# Reshaping a minibinder against CsgE

An arginine sits on a strand of CsgE, the curli production assembly/transport component from Methyloceanibacter. It offers a binder both a charged tip for salt bridges and a long stem to lean against.

The target sequence: MRRAAILGFGLFLLLAPAWGADGPAAFIDVAGAPGDGEQALERALSNRFLNEGFTVTGTPQVNAYEIQGTVRLSPAERGKENIRIDWTIFGPEGTRIGNVTQVKVIRKGSLDRHWGTAAEAAADAAAQDILKLLPQ

The starting 90-residue minibinder: SLTQQGVEDLFVYAIEQAERQGNAARKAAIEALADEFEAAVLSSDSDSSPASRLSREELLSFLFRVADLFVKYLGGEDERFWYMFRETLN

Predicted complex (target, then binder):
């Protein structure tokens, strides 16, 4: 009768709880957005990263990915403006591993106060590209 | 031509006309649709596909939806609006 495998398997199960205990960590920081855009984009991107299994930290950390967003608005045709969001991604060791850029034409002044669903839309689009730069 | 810029121009114009009428509810209704369009624009920046821009179907949908609101709230007699609409559709 083969019972040694059961005992070995039982001990192995007791040693397995460490897997998946620490998800990857990310720090997300946004600068230059008008209205509530800095907090709105940070929150929207953070929520997407949490849904992907990341821990989102409140401060920069040595072992966390760092995602820095810079928002710039510039004049466009009458009644319009350009929005540019540049995302720079740093690995846990501090090396730059990539960047993502979003450039769109929007209605002038539409983001001056409340970003609302615009922040969610921009963050979801950015996350699709940022996550491709991260190890699977 | 059917472009995001053409559709955006119609939203800008329609909001301006609603503001001139001084009807906050009508202006707000057009702005709600413009905000929906803006969210679609901002969400279209995926690099994962050649179809990362607003599709022709999406642009046509917003084009006719802004026209429907314009006729409902601002009337169908604005020749400037219909010139812009025709230029965008064609």
């Amino acid at each position: 009768m083969r019972r040694a495998a059961i005992l070995g398997f039982g001990l192995f199960l007791l040693l397995a709880p460490a897997w998946g205990a620490d998800g990857p960590a990310a720090f997300i920081d946004v600068a230059g957005a008008p209205g509530d855009g800095e907090q709105a984009l940070e929150r929207a991107l953070s929520n997407r990263f949490l849904n992907e299994g990341f821990t989102v930290t409140g401060t920069p950390q040595v072992n966390a990915y760092e995602i820095q967003g810079t928002v710039r608005l510039s004049p466009a045709e009458r009644g319009k403006e350009n929005i540019r969001i540049d995302w720079t991604i740093f690995g846990p060791e501090g090396t730059r591993i990539g960047n993502v850029t979003q450039v769109k034409v929007i209605r002038k002044g539409s983001l001056d106060r409340h970003w609302g669903t615009a922040a969610e839309a921009a963050a979801d689009a950015a996350a699709q590209d940022i996550l491709k730069l991260l190890p699977q | 031509s059917l472009t995001q810029q053409g559709v955006e121009d119609l939203f800008v114009y329609a909001i301006e006309q609603a503001e001139r009428q001084g009807n906050a509810a009508r202006k707000a209704a057009i702005e709600a649709l413009a905000d929906e369009f803006e969210a679609a624009v901002l969400s279209s920046d995926s690099d994962s596909s050649p179809a990362s821009r607003l599709s022709r179907e999406e642009l046509l949908s917003f084009l006719f939806r802004v026209a429907d609101l314009f006729v409902k709230y601002l009337g169908g007699e604005d020749e400037r609006f219909w010139y812009m609409f025709r230029e965008t559709l064609n």

Every structure and outcome here was computed, so the verdicts reflect predictions and no affinity was measured.

In the starting model, that arginine, Arg107, was surrounded by Glu8 and Ile15 from the binder's first helix and Ala34 and Asp35 from its second. The second helix continued past the target's Lys104 and an alanine-rich helix before giving way to a loop. Each round made replacements in the best binder design so far.

## Round 1: D35P+S46T+D47I

The binder's Asp35 formed a salt bridge with target Arg107. In the loop, Ser46 grazed target Gln128 and Asp129, and Asp47 lay near the like-charged Asp129. Together, the replacements appeared highly detrimental to predicted binding.

No reliable binding pose emerged. Proline removes the charge and may distort the second helix, though it was never tested alone.

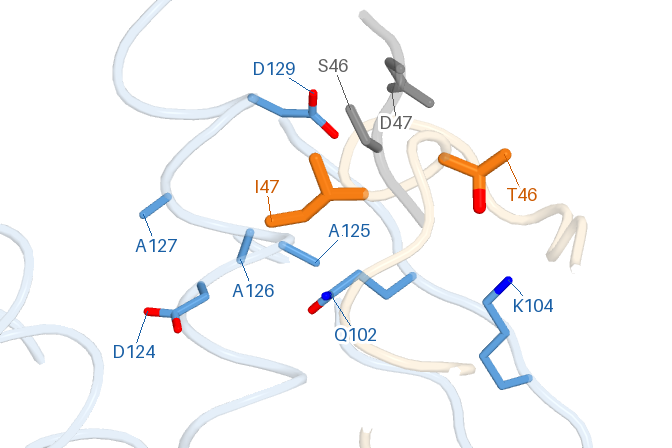
D47I and S46T overlaid on the earlier pose near target Gln102, Lys104 and Asp129, with old side chains gray, new ones orange and target residues blue. Dashes in these pictures mark polar contacts in a single prediction; some don't hold up in repeat predictions, and the text doesn't count them.

## Round 2: L42F

Leu42, on the binder's second helix, nestled against target Lys104, Ala118 and Ala122. L42F was evaluated computationally, and the call was unfavorable.

The binder could not be placed with confidence. A rigid aromatic ring may be too bulky for the space leucine occupied.

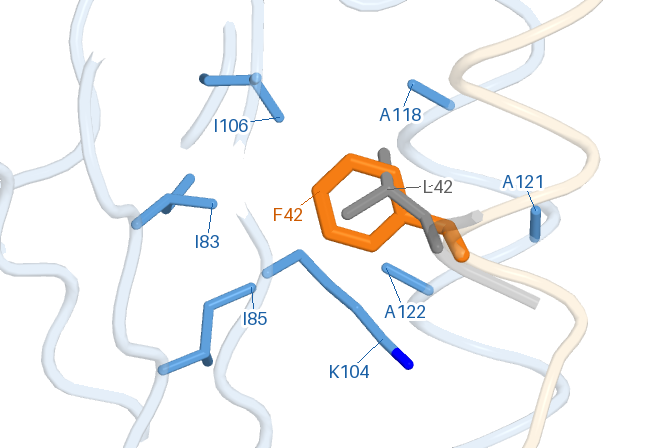
L42F among target Ile83, Lys104, Ile106, Ala118 and Ala122.

## Round 3: E8V+E16W+E31Q

The binder's Glu8 rested against target Lys80 and Arg107, hydrogen-bonding to the latter's backbone. Glu16 paired with target Arg78, while Glu31 skimmed Arg107. With all three swapped, the binder ended up much weaker in the prediction.

Its pose was uncertain. Removing three negative charges beside a basic surface may have been costly.

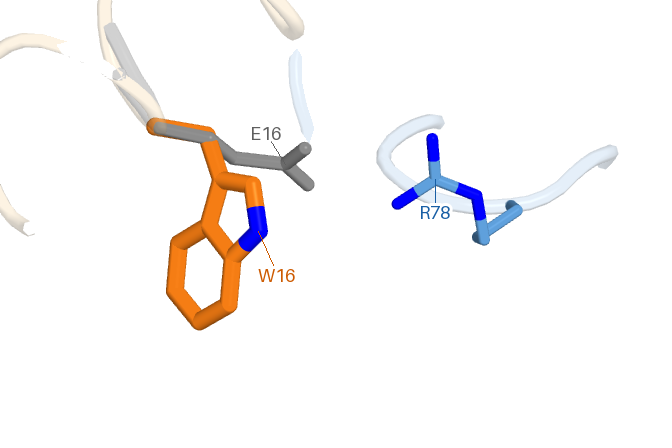
E16W overlaid on the earlier pose beside target Arg78.

## Round 4: E8L

This time only the binder's Glu8 changed, at its contact with target Lys80 and Arg107. Carrying E8L, the binder formed a far stronger predicted interaction than the starting design, and this became the best design so far.

Leu8 gave up the backbone hydrogen bond but packed against target Lys80, Val105 and Ile106. Elsewhere, the binder's Glu38 gained packing, a salt bridge and a hydrogen bond to the backbone at target Arg107. Leucine probably suits the nonpolar stretch of strand, and may have helped the second helix settle too.

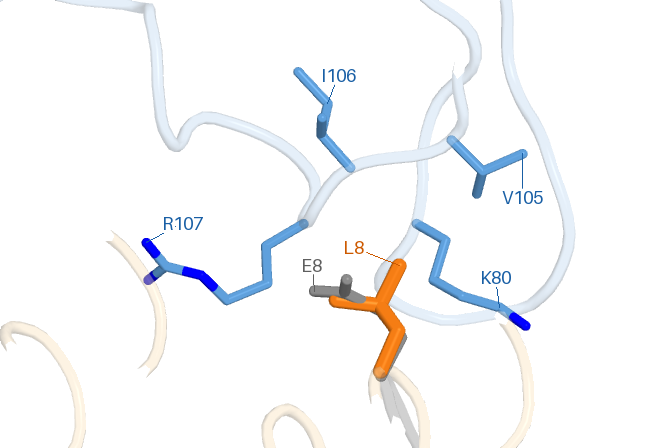
E8L beside target Lys80, Val105, Ile106 and Arg107.

## Round 5: E31L+A34L

On the binder's second helix, Glu31 brushed target Arg107 and Ala34 sat against it. The two leucines appeared strongly detrimental to modelled binding.

There was no dependable pose to inspect. Leu34 may crowd the arginine, and losing the nearby acid could also matter.

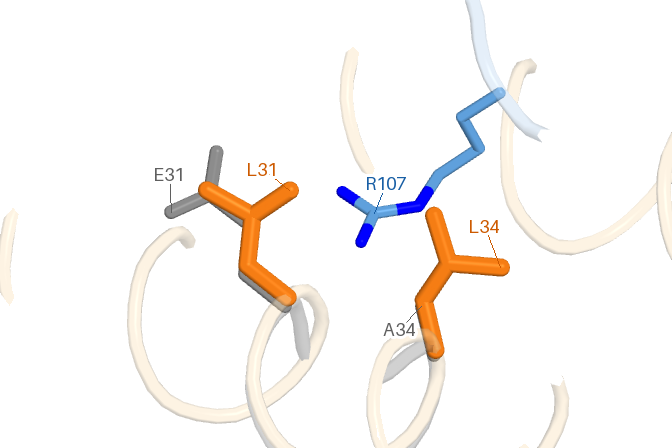
A34L and E31L overlaid on the earlier pose around target Arg107.

## Round 6: S43D+D47N+S52K

The binder's Ser43 touched target Ala121, Asp47 grazed Thr101 and Asp129, and Ser52 hydrogen-bonded to Lys104. The computed call on this combination was very unfavorable.

No convincing complex was found. Aspartate may sit poorly against the target's alanine, or the new lysine may repel Lys104, but their effects cannot be separated.

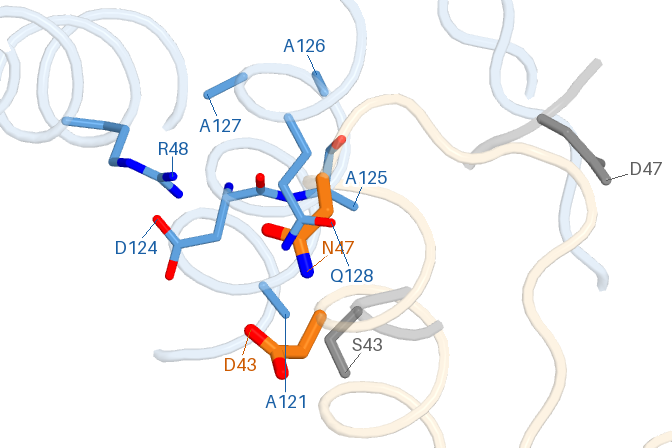
S43D and D47N overlaid on the earlier pose near target Ala121, Asp124 and Ala125.

## Round 7: L8S

The binder's Leu8 lay across target Lys80, Val105 and Ile106. With serine swapped in, predicted binding ended up weaker.

Ser8 scarcely reached Lys80. The binder's Glu38 lost its packing and salt bridge with target Arg107, and Gln5 moved its hydrogen bond from target Lys80 to Glu77. A short polar side chain probably leaves the nonpolar patch uncovered.

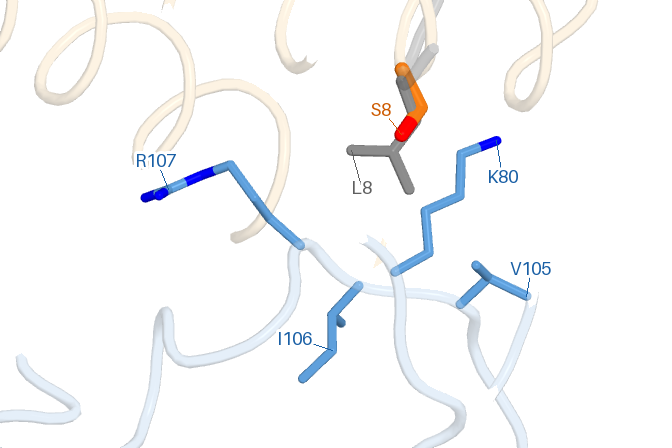
L8S facing target Lys80, Val105, Ile106 and Arg107.

## Round 8: A34H

The binder's Ala34 held its small side chain against target Arg107. Carrying A34H, the binder formed a much weaker predicted interaction than the best design so far.

Its placement was unresolved. This single replacement suggests there is little room beside the arginine, which would also fit round 5.

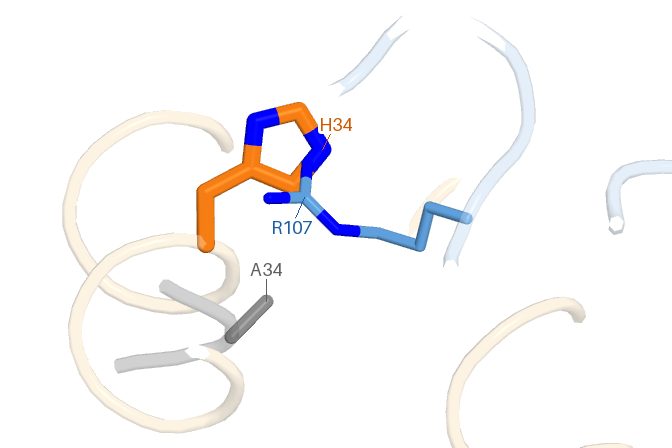
A34H overlaid on the earlier pose next to target Arg107.

## Round 9: E31R+D45G

The binder's Glu31 lightly touched target Arg107. Asp45, in the loop, hydrogen-bonded through its backbone to target Lys104 and sat near the acidic Asp129. The pair appeared severely detrimental to predicted binding.

The model gave no trustworthy pose. Arg31 might repel the target's arginine, while glycine might loosen the loop.

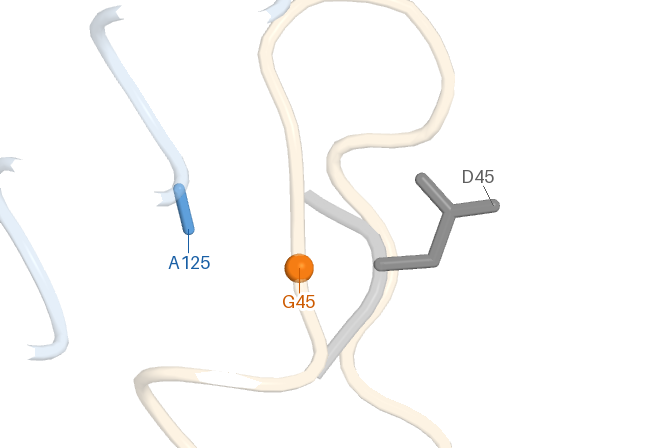
D45G overlaid on the earlier pose near target Ala125.

## Round 10: S43A+D45P

The binder's Ser43 met target Ala121, while Asp45 held Lys104 through its backbone, close to the target's Asp129. The computed call was favorable, and both replacements joined E8L in the best design so far.

Ala43 kept the packing, and Pro45 kept the hydrogen bond without the like-charge encounter. Relieved repulsion, a stiffer loop or a better nonpolar match could each have helped.

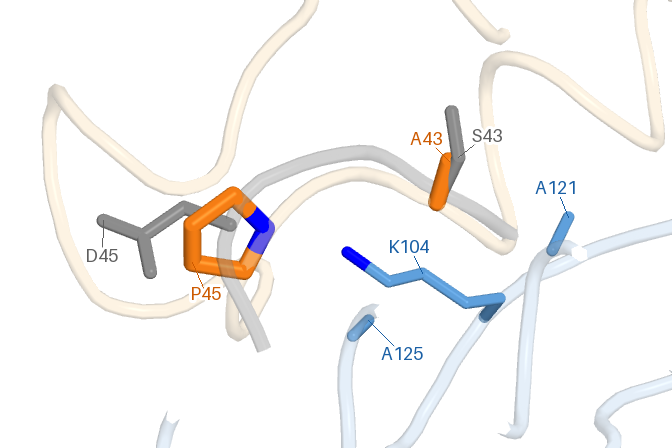
S43A and D45P beside target Lys104, Ala121 and Ala125.

## Round 11: R26G+S44R+S48D

The binder's loop residue Ser44 hydrogen-bonded to target Lys104. Neither Arg26, in the second helix, nor Ser48, in the loop, had a lasting target contact. With these replacements, predicted binding ended up stronger, and all three were carried forward.

Arg44 only brushed target Lys104 and Ala125, Gly26 and Asp48 made no steady contact, and the binder's Leu42 lost touch with target Ala122. The contacts do not explain the gain.

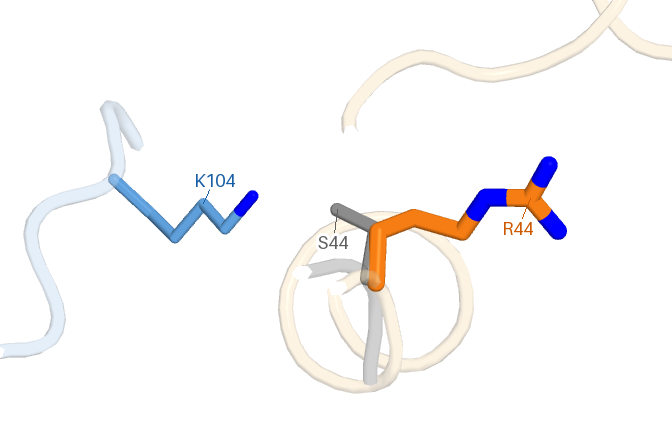
S44R next to target Lys104.

## Round 12: L8F+I15L

On the binder's first helix, Leu8 covered target Lys80, Val105 and Ile106, and Ile15 leaned on Arg107. Carrying L8F+I15L, the binder formed a weaker predicted interaction than the best design so far.

Phe8 kept leucine's partners and added Arg107, which Leu15 also touched. The binder's Gln5 switched from target Lys80 to Glu77. The ring may have fitted less well despite reaching more residues.

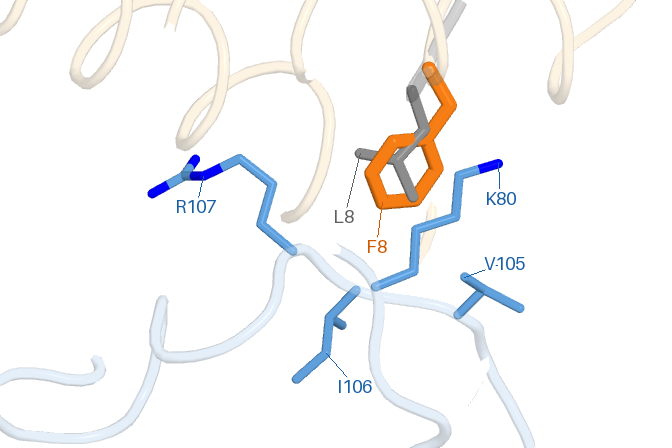
L8F against target Lys80, Val105, Ile106 and Arg107.

## Round 13: Q5E+P45G+F62Y

The binder's Gln5 hydrogen-bonded to target Lys80, and Pro45's backbone to Lys104. Phe62, on the third helix, had no stable target contact. The trio appeared inconsequential for predicted binding and was not kept.

Glu5 just grazed target Lys80 and Val105, Gly45 preserved the backbone bond, and Tyr62 stayed uninvolved. Proline's rigidity therefore seems dispensable, which casts some suspicion on E31R in round 9.

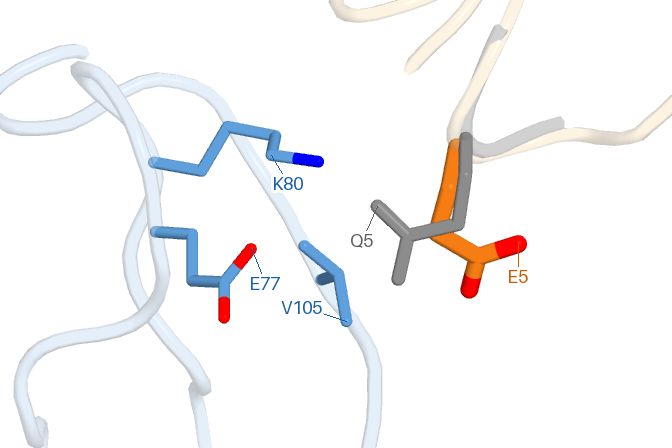
Q5E near target Glu77, Lys80 and Val105.

## Round 14: I15L

The binder's Ile15, resting on target Arg107, was now replaced alone. The computed call was neutral, so isoleucine stayed.

Leu15 made the same contact, suggesting either aliphatic shape can cover the arginine's stem. That points to L8F as the likely liability in round 12.

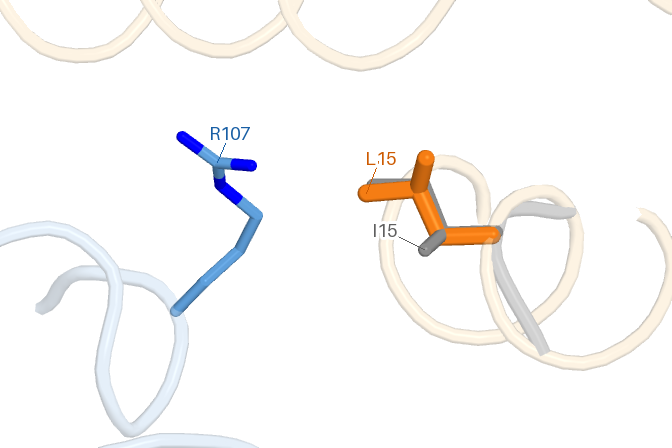
I15L alongside target Arg107.

## Round 15: Q5V+A34G

The binder's Gln5 hydrogen-bonded to target Lys80, and Ala34 abutted Arg107. With valine and glycine swapped in, predicted binding ended up about level with the best design so far, which stayed unchanged.

Both new residues made only glancing contact with those partners. However, the binder's Leu8 now reached target Arg107 and Leu42 regained Ala122, perhaps offsetting the losses.

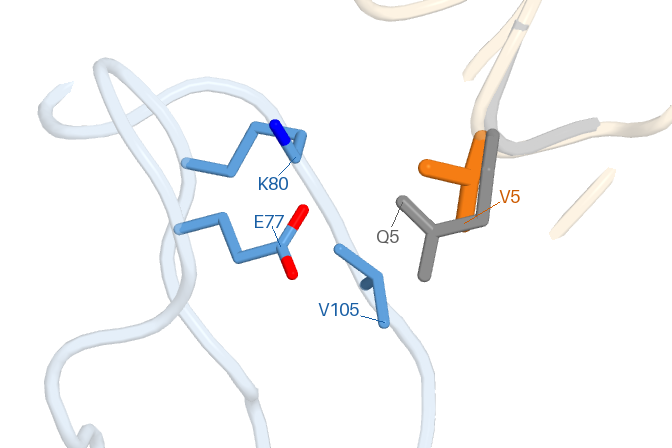
Q5V near target Glu77, Lys80 and Val105.

## Round 16: Q5F+L8A

The binder's Gln5 and Leu8 both met target Lys80, with Leu8 also covering Val105 and Ile106. Carrying Q5F+L8A, the binder formed a weaker modelled interaction than the best design so far.

Phe5 settled on Val105, but Ala8 retained only a faint contact with Lys80. A ring one helical turn away apparently could not stand in for leucine.

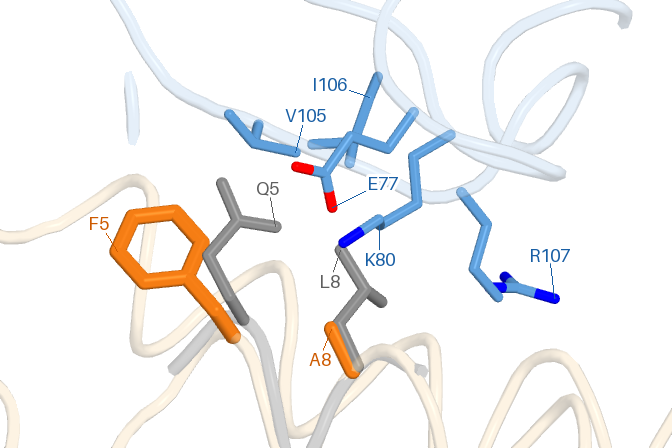
L8A and Q5F by target Lys80, Val105, Ile106 and Arg107.

## Round 17: D9Y+S46N

Asp9, on the binder's first helix, formed a salt bridge with target Lys80 near the like-charged Glu77. In the loop, Ser46 touched target Gln102. The pair appeared highly detrimental to predicted binding.

Tyr9 lay against target Arg78 and Lys80. Asn46 hydrogen-bonded to the backbones of target Thr101 and Val103 and packed against Gln102 and Val103, while the binder's Gln5 gained a backbone bond to Lys80. The lost salt bridge may have outweighed these additions, though neither replacement was isolated.

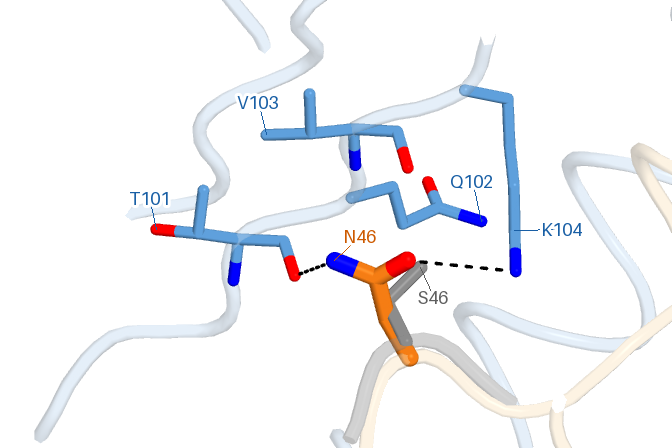
S46N along target Thr101, Gln102, Val103 and Lys104.

## The final design: E8L+R26G+S43A+S44R+D45P+S48D

The best design overall came from round 11. It was predicted to bind far better than the start, with a confidently modelled interface.

Its sequence: SLTQQGVLDLFVYAIEQAERQGNAAGKAAIEALADEFEAAVLARPSDDSPASRLSREELLSFLFRVADLFVKYLGGEDERFWYMFRETLN

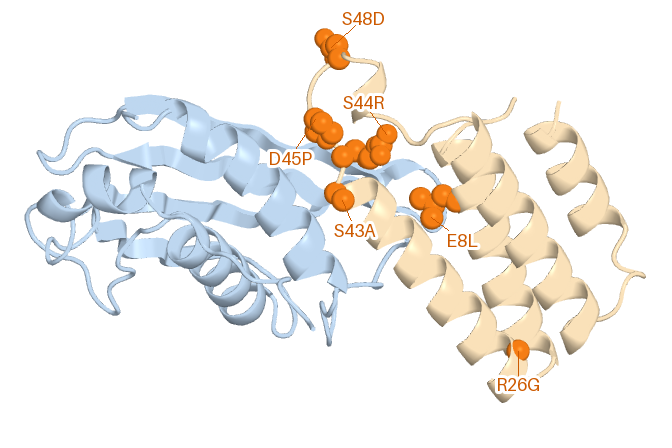
The final complex, with the target pale blue, the binder pale orange and side chains that differ from the start as orange spheres.

## What CsgE wants from a binder

The predictions favor a medium-sized aliphatic side chain at binder position 8, covering target Lys80, Val105 and Ile106. Leucine beat glutamate and serine directly, and variants containing alanine or phenylalanine there also fell behind.

Around target Arg107, the favored arrangement has isoleucine or leucine at binder position 15, a small residue at 34, and acids at 35 and 38. Binder Asp9 supplies another salt bridge, to target Lys80. The evidence for these acids is indirect, since none was replaced alone.

Farther along, the predictions favor leucine over phenylalanine at binder position 42 and a small, uncharged residue at 43 against the target's alanine-rich helix. The loop holds target Lys104 through the backbones of positions 45 and 52, and either proline or glycine appears acceptable at 45.

They argue against bulk at 34 and 42. More tentatively, because these changes came in groups, they discourage proline at 35, lysine at 52, and stripping acids from the face that meets this basic site.